Interviewer: The target is ribosome-binding factor A from Zavarzinella: MSRRHSFRRSAPRTPPSDSSRFGPPKQPADRKTLQLCAQVKDALVWAHGSVTKDERLATCTVEAVEPLPGGNRLLVRIGVPPDVSATDVAAALAAAGPTLRLEVAQAITRRKAPELVYLPVPGR

The starting nanobody, numbered sequentially like the target, is: EVQLVESGGGLVQAGGSLRLSCVASGIDLKDFVLAWYRQPPGNERDWVATIYDETTLYADSVKGRFTVSRDNAKNTLYLQMNSLEPEDTATYYCWDPERNIWGQGTLVTVSS

The two are predicted to dock like this:
């Protein structure tokens, strides 16, 4: 439950169902969660090109890291160059997953590394 | 044990619409990242759309024409395709990136 319940009172209607979701449209994610996403992104930018042996991953970009619902899971959007197969990248990421997760665990300040869900999409 | 099965493909005229379904078994779709990809004839699979939680993402080439959604009661992922163009001709696949599991695909052919 957001305790910072918001906020702009211009609507005349007040049907009970519209409970005035007029607070911030989405809460800023927990500050620790945003910091985690930034730390994980930095770790993956380093690791996906430097630590894995798969040159296809080296040509990809880490475009975003975002929280997923259900706690301790993060979505990692991977930009795939147009001359690289997205299905090959998906397989390479699955194979490199344990290595990448270890690199993330070493880089973050948390006791438990989050689960990472990789989504290869066209770059840019 | 997880399986994804696509259906709903077929032949349609340019400007037409189709709705594809992907029925999942072995997982509860509401908690997972799911995606649609397509493979045009003679080409690699390209990303089309992704849904997770309340978020939907679309490739630029389909924005405004395609809508991804899910029905958690039926454990089914949908792709509503409107204003179809011949360039949309492809085999369409649903994919669970967390488990790296693909469906078998359903063919969509858009004729001029």

Designer: All structures and binding effects here are computed predictions, not measurements.

Interviewer: What do the binder edits V33I and D53G do?

Designer: Predicted binding is essentially unchanged. In CDR1, isoleucine keeps valine's contacts with target L75 and V117 but loses L68. In CDR2, glycine only grazes target P69, where aspartate packs. The starting design remains our template.

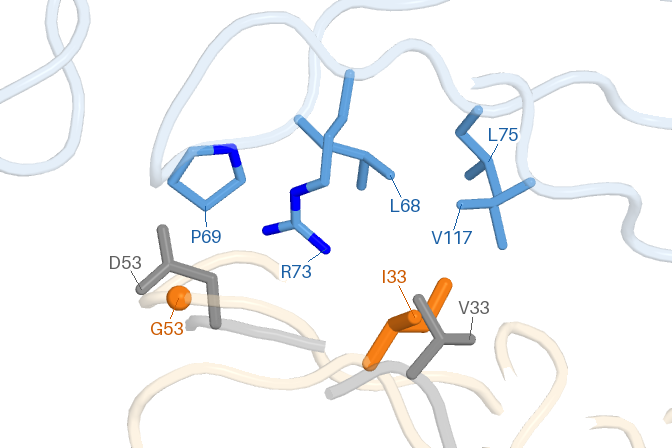
V33I and D53G near target L68, P69, L75 and V117, with old side chains gray, new ones orange and target residues blue. Here and below, any dashes link polar atoms that lie close in one sampled model; some don't hold up in repeat predictions, and the text doesn't count them.

Interviewer: And D31F with Y52K?

Designer: A large predicted loss. In the template, D31's backbone hydrogen-bonds to target R73, while Y52 bonds to target E66 and rests against L68 and L75. The candidate has no reliable pose, so contacts cannot identify the cause.

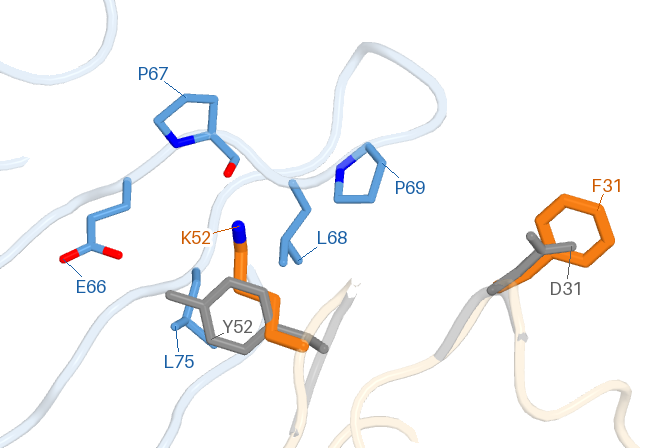
Y52K and D31F overlaid on the template pose, near target E66, L68 and L75.

Interviewer: What about V33R with P97A?

Designer: That is predicted to bind far worse. Binder V33 and CDR3's P97 both lie against target V117. Burying arginine's charge in this hydrophobic patch could be costly, but no dependable pose emerges to show it.

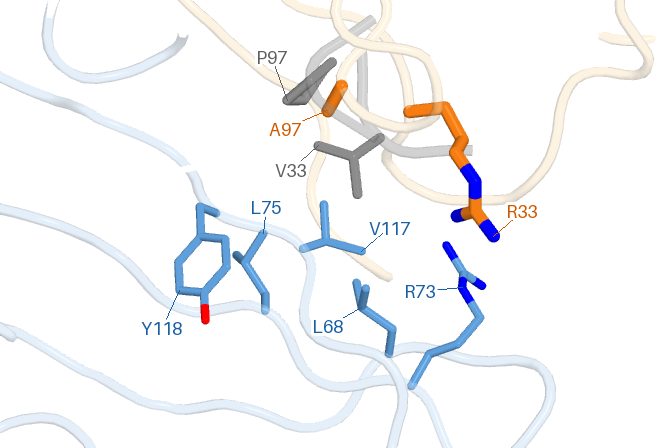
V33R and P97A overlaid on the template pose, near target L68, L75 and V117.

Interviewer: How about Y52W with P97Q?

Designer: It comes out behind in the prediction. Tryptophan keeps target L68 and L75 and reaches L119, but loses the E66 hydrogen bond. Glutamine gains a bond to the backbone of target Y118, apparently without rescuing the pair.

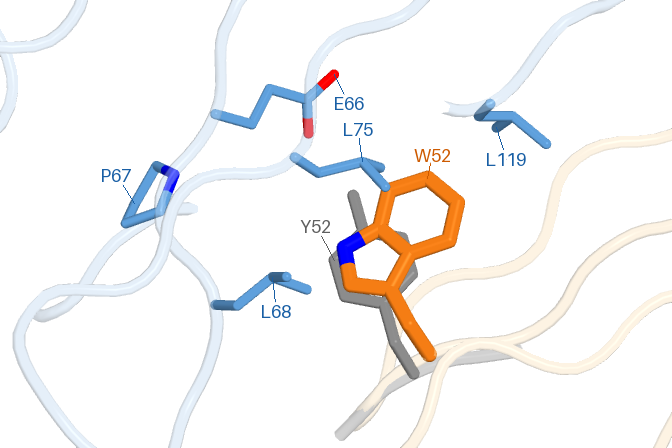
Y52W near target E66, L68, L75 and L119.

Interviewer: And Y52R with N100S?

Designer: The pair is expected to hurt. Arginine forms a salt bridge with target E66 and keeps L68, but leaves L75. In CDR3, serine, like asparagine, only skims the target helix around A94. The new charge pair may not repay the lost packing.

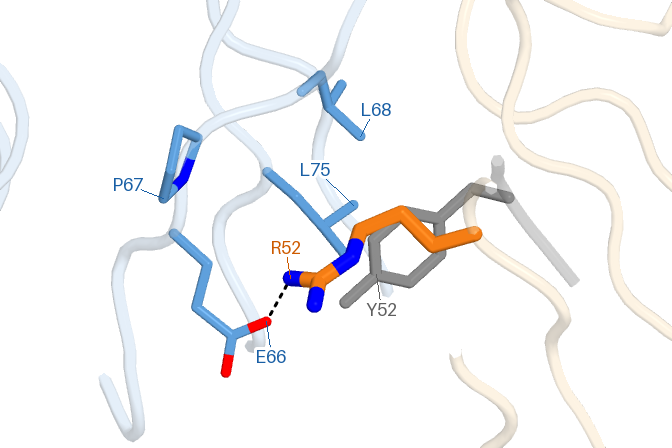
Y52R near target E66, L68 and L75.

Interviewer: What happens with F32S and P97A?

Designer: A predicted gain, making this the template. Serine drops a faint CDR1 contact with target R73, and alanine touches target V117 more lightly than proline. Meanwhile, binder W95 gains target L119 and binder N100 settles against target A90. Smaller side chains may let their neighbors seat better.

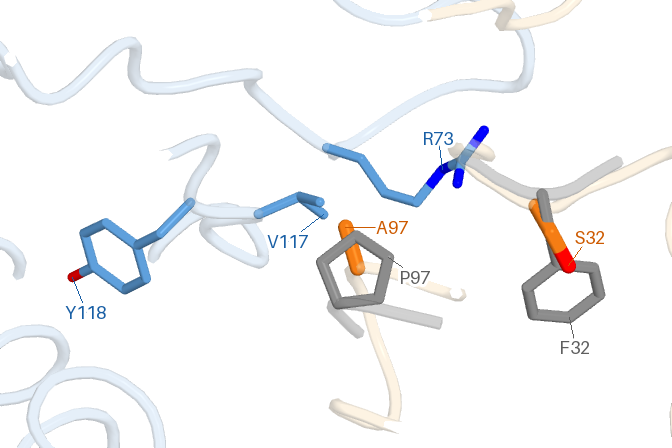
P97A and F32S near target R73, V117 and Y118.

Interviewer: What about D28T with Y52H?

Designer: This candidate is predicted to bind better and becomes the template. Position 28, in CDR1, has no lasting target contact either way. Histidine keeps target L68 but gives up tyrosine's contacts with E66, P69 and L75, so the contacts do not explain the gain.

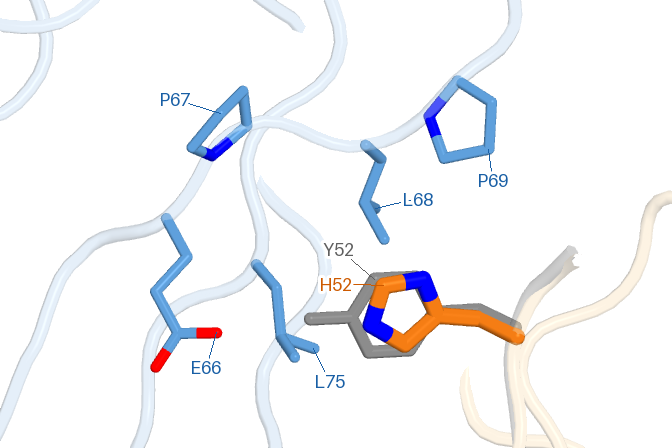
Y52H near target E66, L68, P69 and L75.

Interviewer: And L57I with E98T?

Designer: They are predicted to destabilize the complex greatly. Position 57, in CDR2, stays at the fringe. In CDR3, E98 forms a salt bridge with target R73 and leans on V117, while neutral threonine hardly reaches either. Losing that charge pair is the likelier cause.

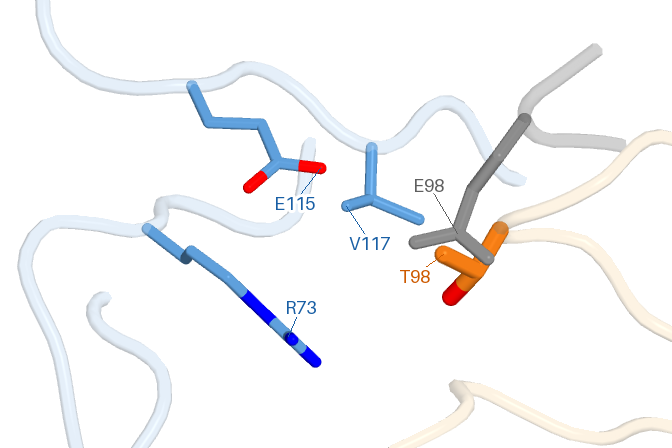
E98T near target R73, E115 and V117.

Interviewer: How do A97W and N100L fare?

Designer: Far behind in the prediction. Template A97 just brushes target V117 and Y118, and template N100 meets target A90. Tryptophan may crowd the target strand, though the candidate's placement is too uncertain to tell.

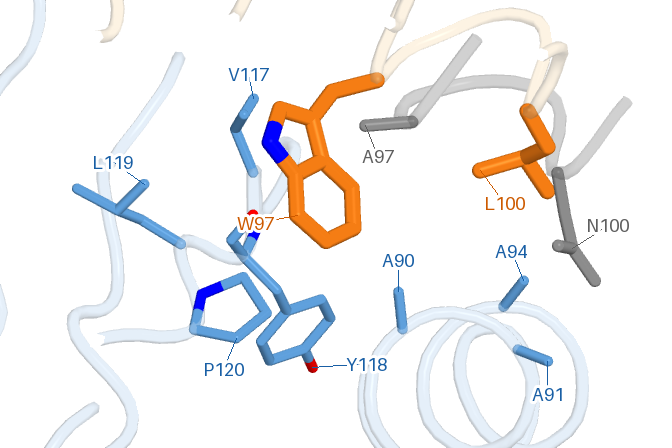
A97W and N100L near target A90, V117 and Y118.

Interviewer: And D31K with A97Y?

Designer: Another large predicted loss, with no trustworthy pose. Lysine puts a positive charge where aspartate grazes target R73, and tyrosine adds bulk where alanine sits beside target V117. Either could be responsible.

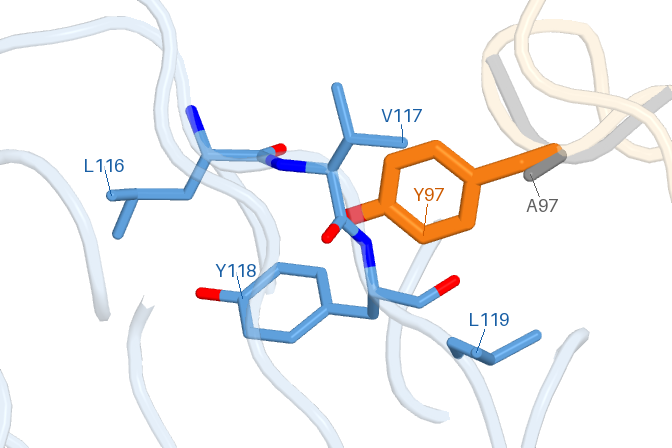
A97Y overlaid on the template pose, near target V117 and Y118.

Interviewer: What about V33K with L57Y?

Designer: They are expected to hurt badly. Lysine replaces a valine resting on target L68 and V117, and tyrosine enlarges a residue skirting target L75, R77 and L119. The pose is unresolved, but as with V33R, charge in a hydrophobic patch is a plausible problem.

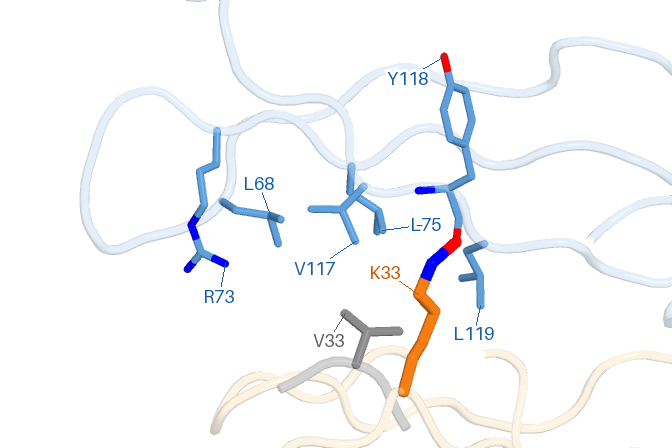
V33K near target L68, L75 and V117.

Interviewer: What do E98D and N100Y do?

Designer: They are predicted to stabilize the complex, and both enter the template. Aspartate keeps the salt bridge to target R73 and the V117 contact, still near negatively charged E115. Tyrosine trades asparagine's contact with target A90 for L93 and A94, and its ring may cover that hydrophobic helix face better.

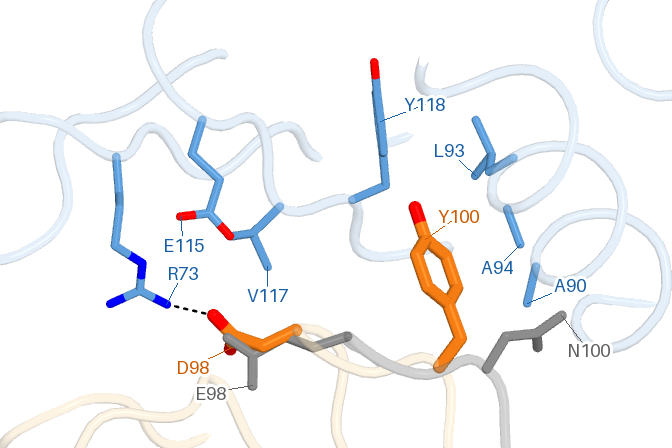
E98D and N100Y near target R73, L93, A94 and E115.

Interviewer: And A97P with Y100N?

Designer: Restoring these starting residues brings a large predicted loss. Proline regains target V117, but asparagine leaves target L93 and A94. The binder framework also loses Y37's packing against target A86 and R45's hydrogen bond to target T87. At least one of binder A97 and Y100 seems important.

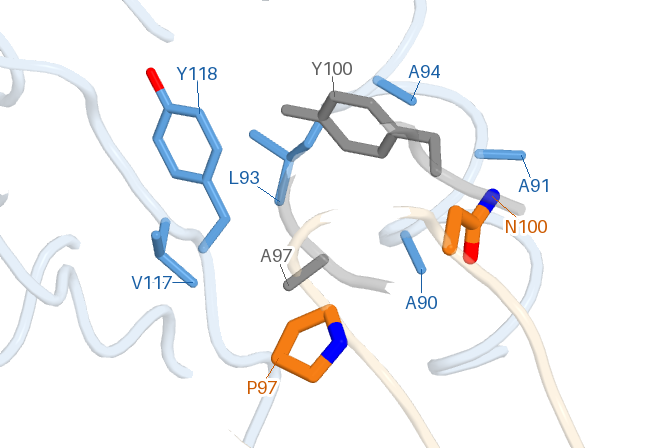
Y100N and A97P near target L93, A94 and V117.

Interviewer: How about Y58L with Y100W?

Designer: That is predicted to bind much worse. Neither residue at CDR2 position 58 holds a target contact. Tryptophan keeps target L93 and A94 and adds A90 and Y118, so the contacts leave this loss unexplained.

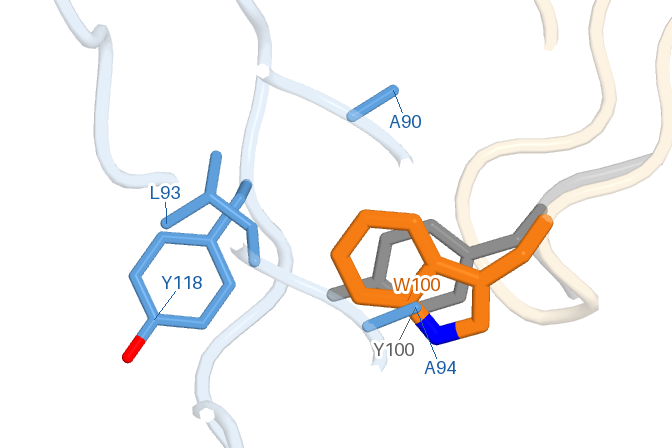
Y100W near target A90, L93, A94 and Y118.

Interviewer: And Y58R with Y100D?

Designer: The candidate falls far behind in the prediction. The binder docks differently, with aspartate pairing with target R73 and arginine newly grazing target A86. A charged group probably cannot replace tyrosine against target L93 and A94.

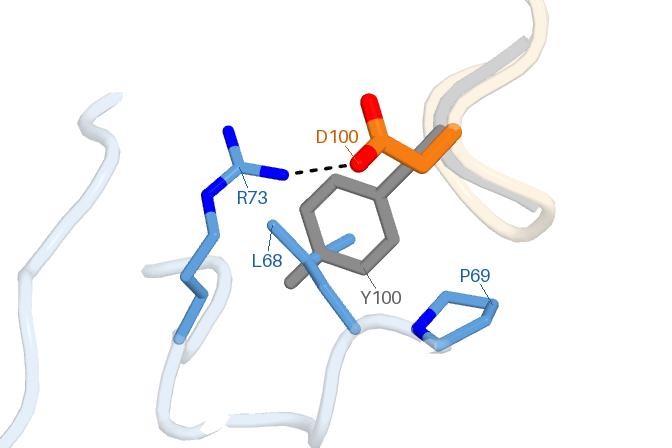
Y100D near target L68, P69 and R73, with the template overlaid on the new pose.

Interviewer: What about T56D with W95F?

Designer: The prediction is about level, so the template stays. Position 56, in CDR2, remains off the interface. At CDR3 position 95, phenylalanine keeps target A90 but loses L119 and P120, suggesting that a smaller ring can suffice.

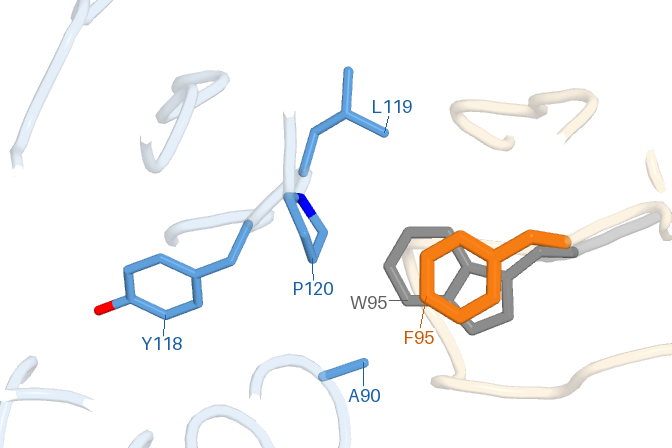
W95F near target A90, L119 and P120.

Interviewer: And D53E with E54Q?

Designer: No real change is predicted, and neither is kept. Glutamate loosens the contact with target P69, and glutamine loses a faint one with target K26. New contacts may compensate: binder W47 reaches target L119, and binder H52 reaches target P69 and R73.

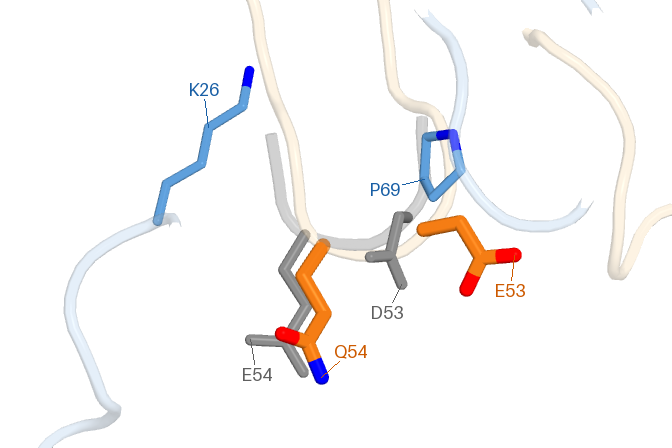
D53E and E54Q near target K26 and P69.

Interviewer: How do T56L and Y58R fare?

Designer: They roughly tie in the prediction, leaving the template in place. Both positions newly engage the target: leucine through backbone hydrogen bonds to S17 and S19, arginine through a salt bridge with D18. That target segment may be flexible and costly to pin down.

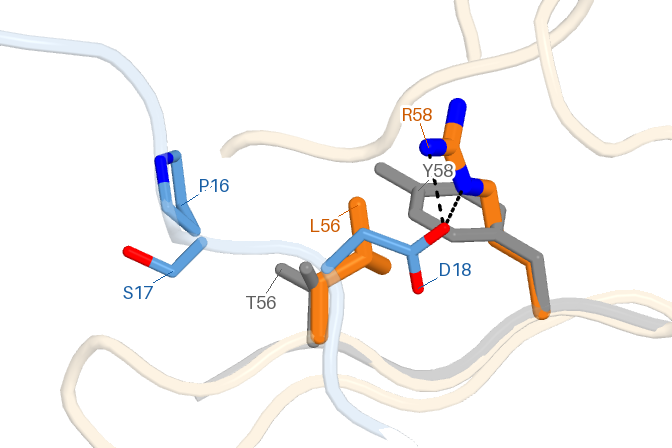
T56L and Y58R near target P16, S17 and D18, with the template overlaid on the new pose.

Interviewer: And V33D with Y100P?

Designer: A large predicted loss. In a changed pose, aspartate leaves target L68, L75 and V117 for V121 and a salt bridge with R77. Proline meets target P69 instead of L93 and A94. Giving up both hydrophobic patches likely undoes the original fit.

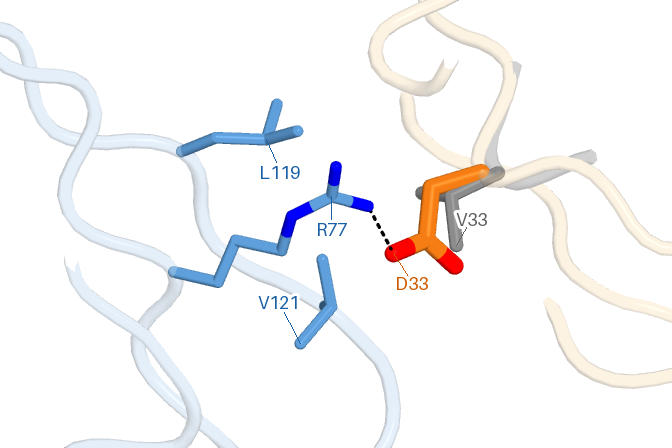
V33D near target R77, L119 and V121, with the template overlaid on the new pose.

Interviewer: Which design comes out best overall?

Designer: The template carrying D28T, F32S, Y52H, P97A, E98D and N100Y. It is predicted to bind far better than the start, with a confidently modelled interface: EVQLVESGGGLVQAGGSLRLSCVASGITLKDSVLAWYRQPPGNERDWVATIHDETTLYADSVKGRFTVSRDNAKNTLYLQMNSLEPEDTATYYCWDADRYIWGQGTLVTVSS

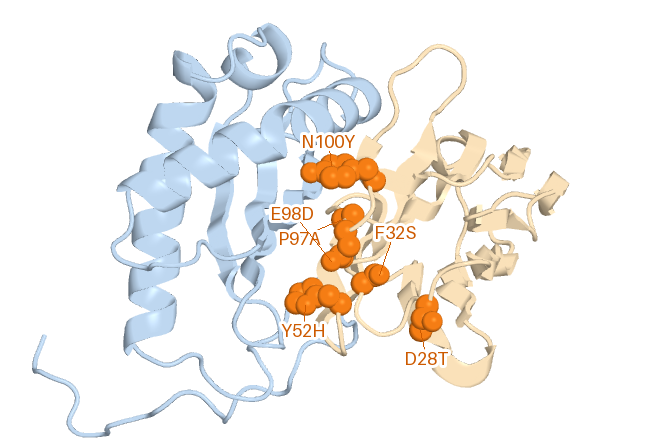
The final complex, with the target pale blue, the binder pale orange and side chains that differ from the start as orange spheres.

Interviewer: What does this target want from a binder?

Designer: The predictions favor an aliphatic residue at 33 against target L68, L75 and V117, an acid at 98 facing target R73, and tyrosine at 100 on target L93 and A94. They also favor small residues at 32 and 97, histidine at 52 beside target L68, and an aromatic ring at 95 against target A90. In the modelled framework, binder Y37 and R45 hydrogen-bond to target P120 and T87 respectively, while binder W47 covers target V121 and P122.

They disfavor charge at 33, large rings at 97, losing the acid at 98 and replacing tyrosine at 100. Because the edits come in pairs, these preferences are inferences, and extra contacts alone do not ensure a predicted gain.